Substitutions in a minibinder against a YhcH/YjgK/YiaL family protein

The target is a YhcH/YjgK/YiaL family protein from the PVC group.

Target sequence: MILDTLENSARYESLNSRFAKAFAYLRTVDGTQPLGRFDLDGDHCFALVQTYDTKPMEKAKFEAHRKYIDVQFIYSGRETILWAPLVAMQEETMAYNEEKEAALWKLIPDVTPLHLSGGHFAILYPQDAHAPCIEWDKPEQVFKVVIKVAVE

Starting minibinder sequence: SIVEIVRRAFEKQNGEWAKEAAPTTEKIAAAKDEWMDIISGPKGLSPDEEARVKQLDGEPAVLYQQRAPVWDKMEVLDQAFDAFLRAAAQ

In silico complex, binder last:
Amino acid sequence: MILDTLENSARYESLNSRFAKAFAYLRTVDGTQPLGRFDLDGDHCFALVQTYDTKPMEKAKFEAHRKYIDVQFIYSGRETILWAPLVAMQEETMAYNEEKEAALWKLIPDVTPLHLSGGHFAILYPQDAHAPCIEWDKPEQVFKVVIKVAVE
Amino acid sequence: SIVEIVRRAFEKQNGEWAKEAAPTTEKIAAAKDEWMDIISGPKGLSPDEEARVKQLDGEPAVLYQQRAPVWDKMEVLDQAFDAFLRAAAQ
């Protein structure tokens, strides 16, 4: 797991052959982008542009992916992403589903909260279980871009 | 303390407006969840999925408009309480 600001993103571009493309896209985000999916390199690298209100902790759902790395970027608003290692997950609520490219678990007691605000990103690998969309202290509208990058 | 009295009044009013907005907030959240579930898969969309996504694109905008009167009051109250806390700290 990596947590940093977009200004520092260049230092991570050597970690995956498509990260340079992912961060180049994120540097163009100004809040005017249409919502939806945008392919940056077909199925190997695509952006999901979304808005929503953050939710309370008790509605947290842990997820993990197998075939994609998440680059979750907050353009505006404040969000908590709960983090734990995949091996710490206990009660599975959805077995890995090929179509959704995810598995789901219930919240566990020992989590690390990642506090993100405008200009912040997290890189979440398949071993990084995460529960996104959690409020800091109150519901807040977030403009988020998630780049899905195929595992190499 | 006066700060605690004001905090309790803020929390009560903000909680009442949040409860009033809750049914609409939950519909927005459900629409956003379904929209994301459909588009986030690694493969392209079926015709039925494309039609559903198009329907879901319009639904949150109407719901946001329905919620806005209450939500705008909550934002104004939140800003007023933040200003009160800054003034009380001086």

All structures and outcomes here come from computational prediction, so the effect of each substitution is inferred rather than measured.

1. K32->Y/D78->W leaves computed binding about level with the starting design, which remains the reference. Binder K32 hydrogen-bonds to target T51, whereas the tyrosine rests against target Y52. On helix 2, tryptophan gives up the salt bridge to target K138 and lies against D137 and K138. Both substitutions trade polar bonds for packing, and their separate effects could be small or could cancel.

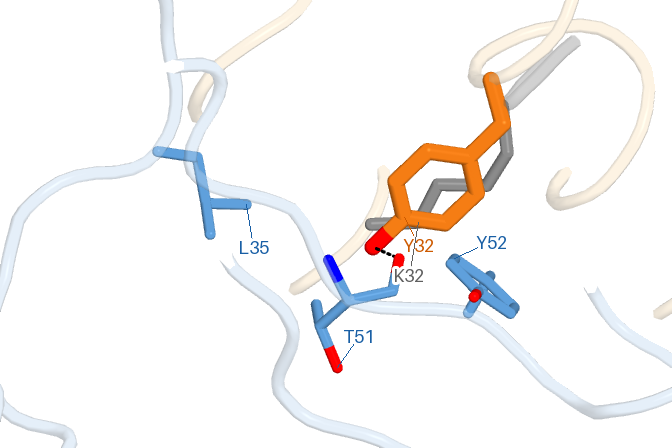
Binder K32->Y, with the old side chain gray, the new one orange, and target L35, T51 and Y52 blue. These views use one predicted model apiece and draw its polar contacts as dashes; the discussion ignores those that don't recur across predictions.

2. K32->Y/G44->K brings a large predicted gain and becomes the reference. Binder Y32 again meets target Y52 and now hydrogen-bonds to Q50. In the binder's loop, K44 forms a salt bridge with target D39, where glycine had no lasting contact. Binder Y64 also gains hydrogen bonds to target D53. Comparison with the first candidate points toward the new charge pair, although G44->K is not tested alone.

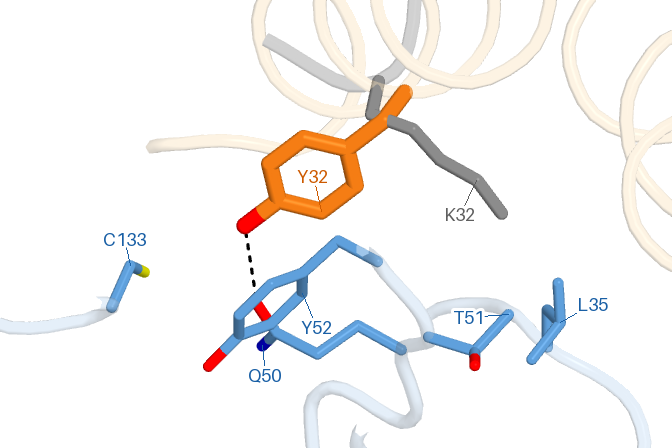
Binder K32->Y near target L35, Q50, T51 and Y52.

3. G41->F/R67->Y underperforms in silico by a wide margin. In the reference, the backbone of binder G41 hydrogen-bonds to target R37, and binder R67 pairs with target D53. The candidate cannot be placed reliably on the target, so its contacts are unknown. A crowded loop and a missing positive charge are both plausible causes.

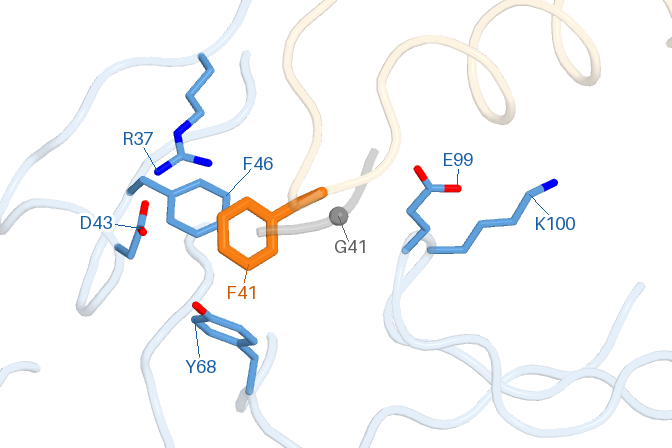
Binder G41->F with target R37, F46, Y68, E99 and K100.

4. With P60->F/Y64->T, computed binding goes down sharply. Binder P60 sits against target L35 and T51, but phenylalanine only grazes T51. Threonine at 64 hydrogen-bonds to target Q141, yet seems too short to reproduce the tyrosine's bonds to the side chain and backbone of target D53. Either change on helix 2 could be responsible.

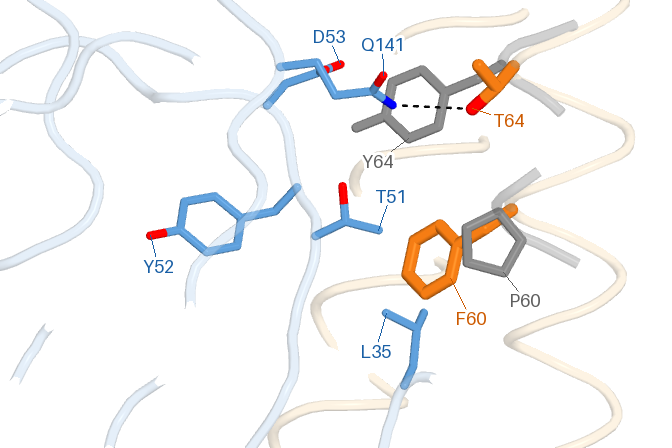
Binder P60->F/Y64->T facing target L35, T51, D53 and Q141.

5. G41->S produces a large predicted loss. Serine keeps the backbone bond to target R37 and adds a hydrogen bond to the backbone of target E99. Farther away, however, binder P60 leaves target L35, and binder Y64 loses its hold on target Q141 and the D53 backbone. Glycine may permit a loop shape that seats the rest of the binder, which would also fit candidate 3.

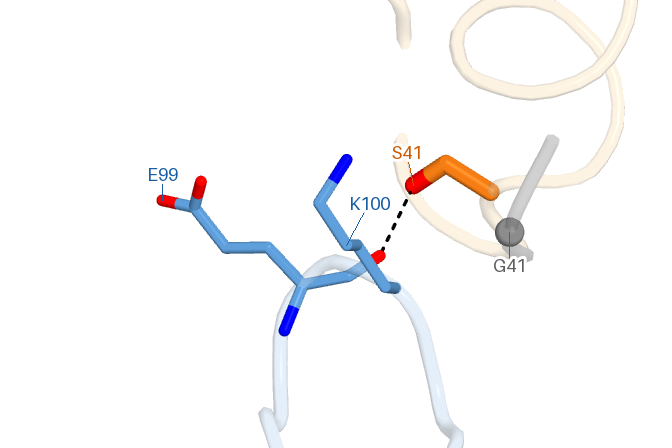
Binder G41->S beside target E99 and K100.

6. P60->L outperforms the reference in silico and is carried forward. Leucine only brushes target L35, where proline lay against both L35 and T51. Binder K43 gains contact with target E99, while binder W35 and I39 lose target G36 and L48, respectively. These contacts do not explain the gain; leucine may simply suit helix 2 better, since proline lacks the backbone NH used in helical hydrogen bonds.

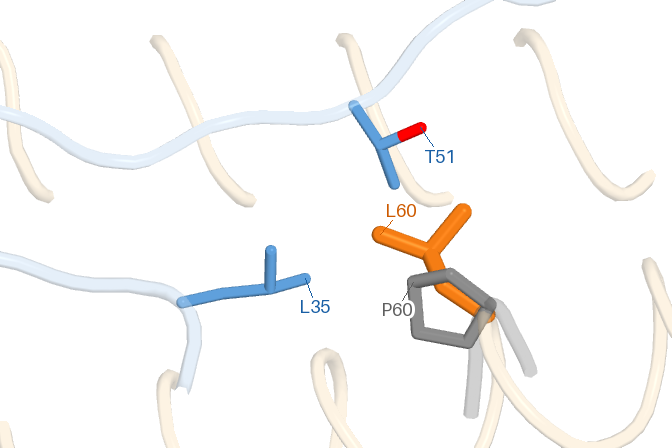
Binder P60->L near target L35 and T51.

7. Computed binding falls steeply with L60->F/Y64->I. Phenylalanine makes fuller contact with target L35 than leucine does, but isoleucine at 64 hardly reaches target Q141 and has no hydroxyl to offer target D53. As in candidate 4, losing the tyrosine is a likely cause, though both candidates also carry F60.

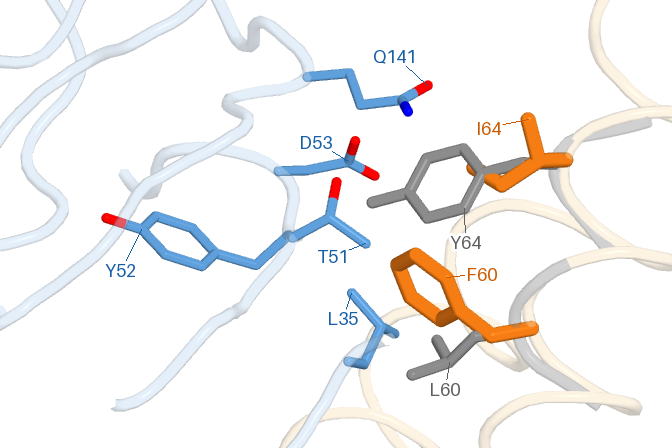
Binder L60->F/Y64->I facing target L35, T51, D53 and Q141.

8. V76->P gives a predicted loss. Neither residue at this binder position holds a lasting contact with the target, but nearby binder D78 stops resting against target K138. A proline within helix 2 probably distorts it, which is one way a residue outside the interface can matter.

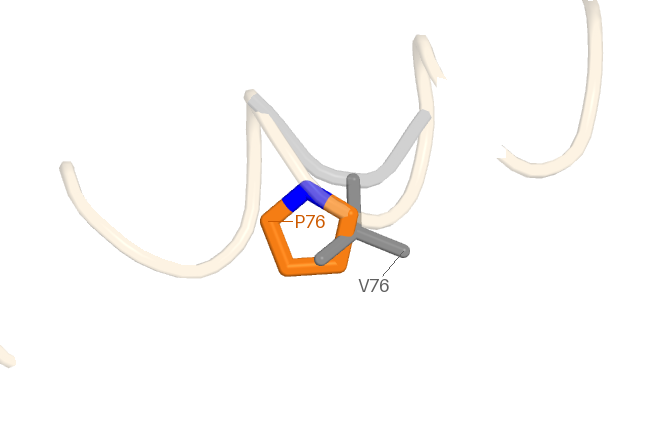
Binder V76->P, with no target residue close enough to be drawn.

9. T25->R makes no appreciable difference in silico and is not kept. Threonine on helix 1 scarcely meets target D53, while arginine forms a salt bridge with it and leans on target P139. Contacts elsewhere come and go, with binder D37 losing its backbone bond to target K100, so the new charge pair may be offset.

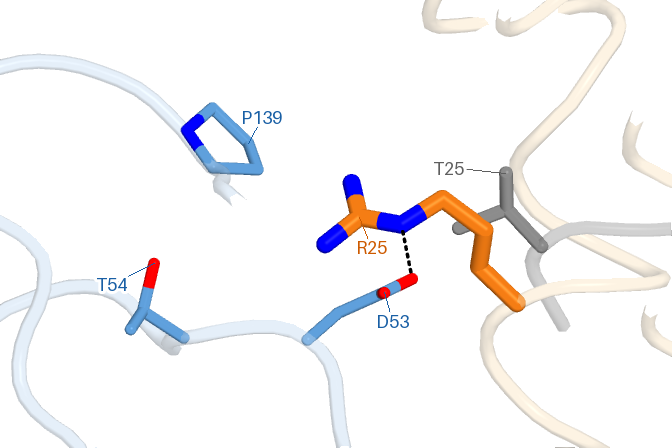
Binder T25->R near target D53, T54 and P139.

10. Y64->H strongly underperforms the reference in silico. Histidine still touches target T51 and hydrogen-bonds to Q141, but the bonds to the side chain and backbone of target D53 disappear. Position 64 is changed alone here, and the result suggests that a shorter polar ring cannot stand in for the long reach of tyrosine's hydroxyl.

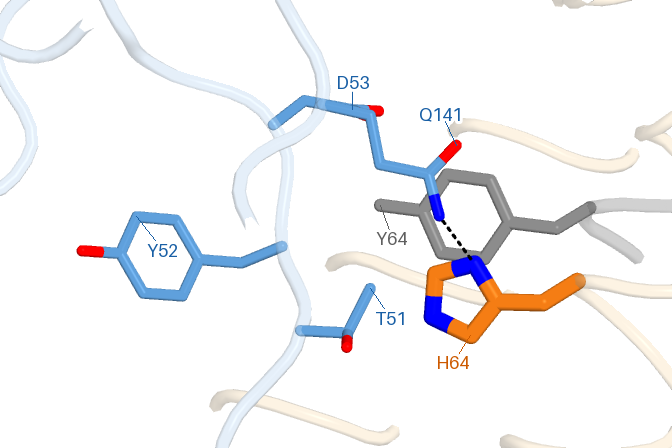
Binder Y64->H with target T51, Y52, D53 and Q141.

11. Computed binding holds about steady with K43->R, and the reference keeps its lysine. Arginine stays against target E99 without the lysine's salt bridge, and binder D78 loses some contact with target K138. The charge pair at this loop position seems to contribute little.

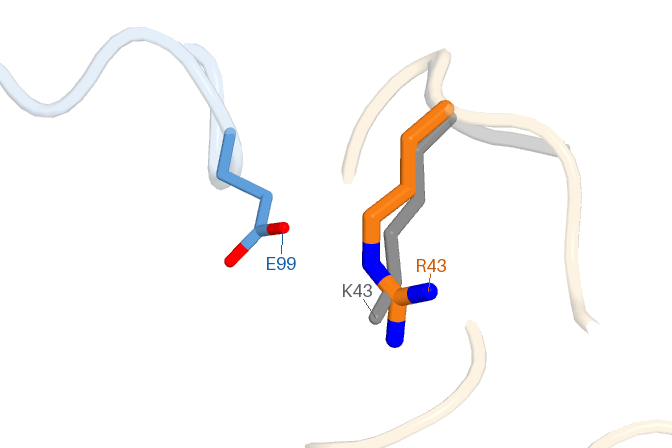
Binder K43->R beside target E99.

12. Y64->L leads to a large predicted loss. Leucine only skims target T51 and Q141, and its side chain cannot hydrogen-bond to target D53. Together with the threonine, isoleucine and histidine candidates, this suggests that the site needs both the tyrosine's ring for packing and its hydroxyl for bonding.

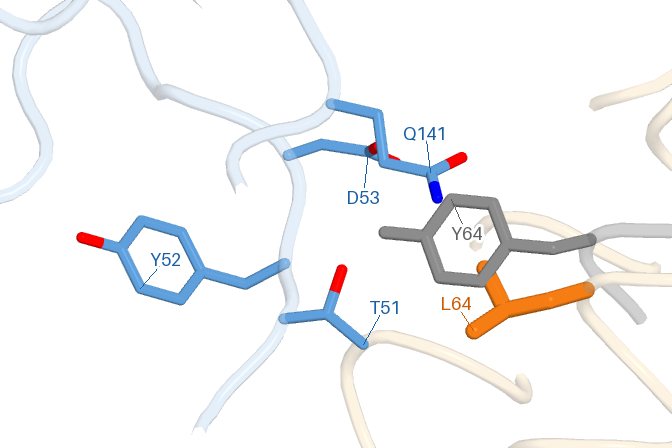
Binder Y64->L with target T51, Y52, D53 and Q141.

13. I28->K sends computed binding far down. Isoleucine on helix 1 makes only glancing contact with target D53, whereas lysine forms a salt bridge with it. Meanwhile, binder Y64 loses its bond to that aspartate's side chain, and binder D57 leaves target L35. The lysine may compete for a partner that is already well used.

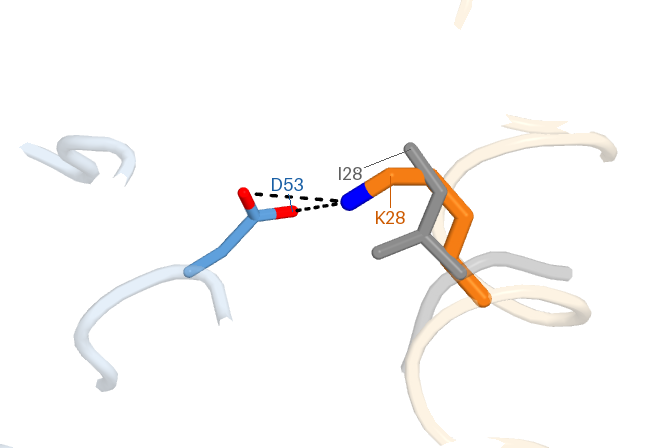
Binder I28->K beside target D53.

14. W35->H yields a predicted gain and becomes the reference. Histidine on helix 1 preserves the tryptophan's contacts with target L35 and Q50 and adds a hydrogen bond to the backbone of target G36. Binder M36 and I39 settle against target Q50 and L48, respectively, while binder K43 trades target E99 for a backbone bond to R37. A smaller, polar ring appears to fit this partly polar surface better.

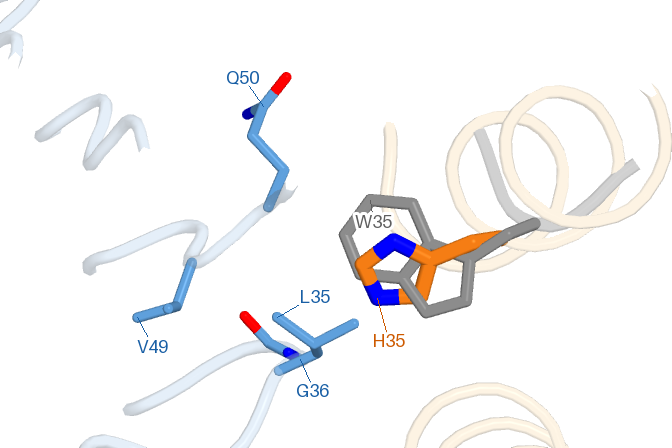
Binder W35->H among target L35, G36, V49 and Q50.

15. Y32->A/D78->Y outperforms the reference in silico, and both substitutions are carried forward. Alanine gives up the hydrogen bond to target Q50 but still touches target Y52. Tyrosine at 78 replaces the salt bridge to target K138 with packing along D137 and K138, plus a hydrogen bond to D137. Binder M36 shifts from target Q50 to Y52, and binder S40 bonds to target K100. Neither substitution can be credited alone.

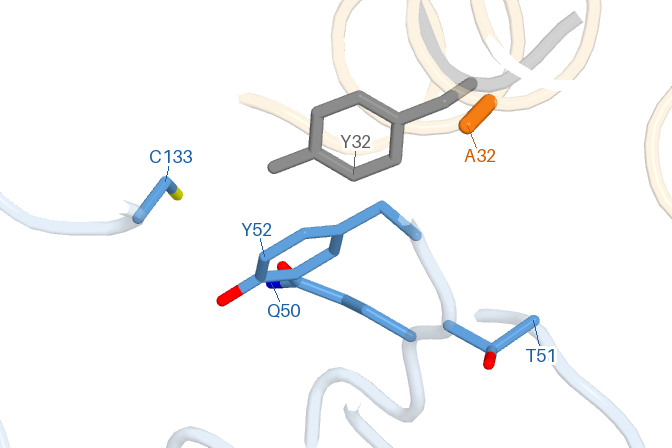
Binder Y32->A near target Q50, T51, Y52 and C133.

16. P42->V/W71->A is roughly neutral for computed binding and is not adopted. Valine retains the proline's backbone bond to target R37 and its contacts with Y68 and E101, and adds target F46. Alanine at 71 loses the tryptophan's contact with target P139. Both changes may be mild, or one may compensate for the other.

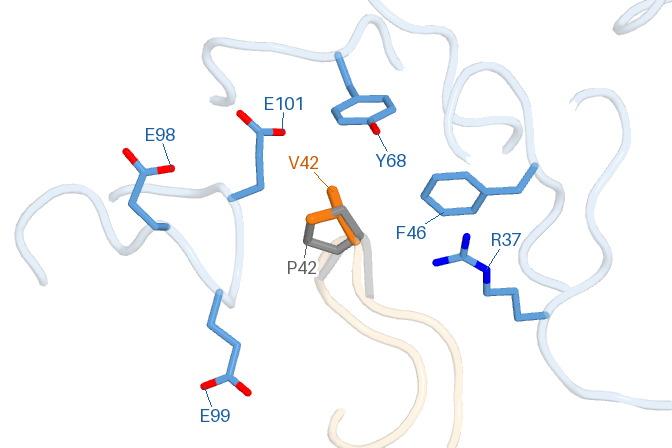
Binder P42->V among target R37, F46, Y68 and E101.

17. A32->W greatly underperforms in silico, so the reference stands. Where alanine touches only target Y52, tryptophan spreads over L35, Q50, T51 and Y52 and bonds to the T51 backbone. Yet binder H35, a helical turn away, loses its contacts with target L35, G36 and Q50. The bulky ring probably displaces a more useful neighbor.

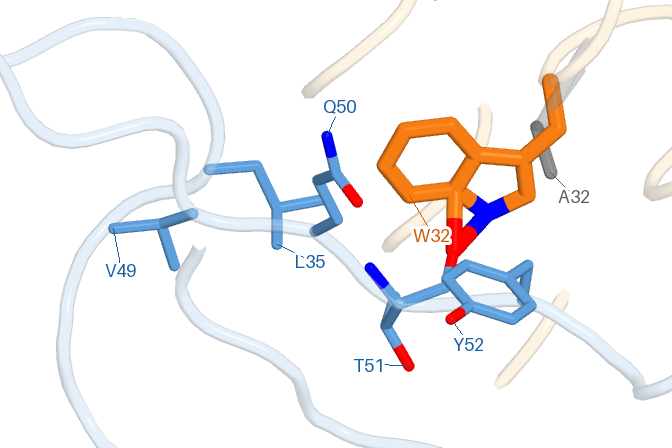
Binder A32->W among target L35, Q50, T51 and Y52.

The best design overall is candidate 15, which carries K32->A/W35->H/G44->K/P60->L/D78->Y. It shows a large predicted gain over the start, and its interface is modelled with confidence.

Final sequence: SIVEIVRRAFEKQNGEWAKEAAPTTEKIAAAADEHMDIISGPKKLSPDEEARVKQLDGELAVLYQQRAPVWDKMEVLYQAFDAFLRAAAQ

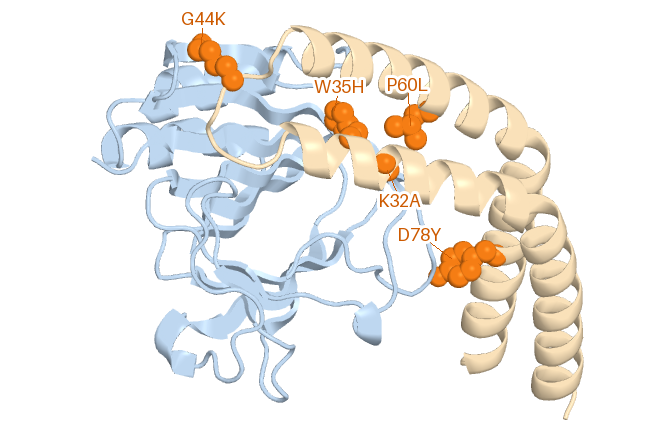
The whole final complex, with the target pale blue, the binder pale orange, and side chains that differ from the start as orange spheres.

Against this target, the predictions most clearly favor tyrosine at binder position 64, bonding to target D53 alongside the salt bridge from binder R67. Elsewhere on helix 2, they favor leucine over proline at 60. On helix 1, they favor histidine at 35, a compact polar ring against target L35, G36 and Q50, with hydrophobic binder M36 and I39 covering the nearby strands. A small alanine at binder 32 is favored jointly with tyrosine at 78, which lies along target D137 and K138. In the binder's loop, the preferred design keeps glycine at 41, backbone bonds to target R37, and a positive side chain at 44 facing target D39.

The predictions argue against replacing binder Y64 or G41, putting proline at 76, crowding H35 with tryptophan at 32, or adding a lysine at 28. Several of these create a new bond while established ones disappear, so any added contact is best judged by what happens across the rest of the interface.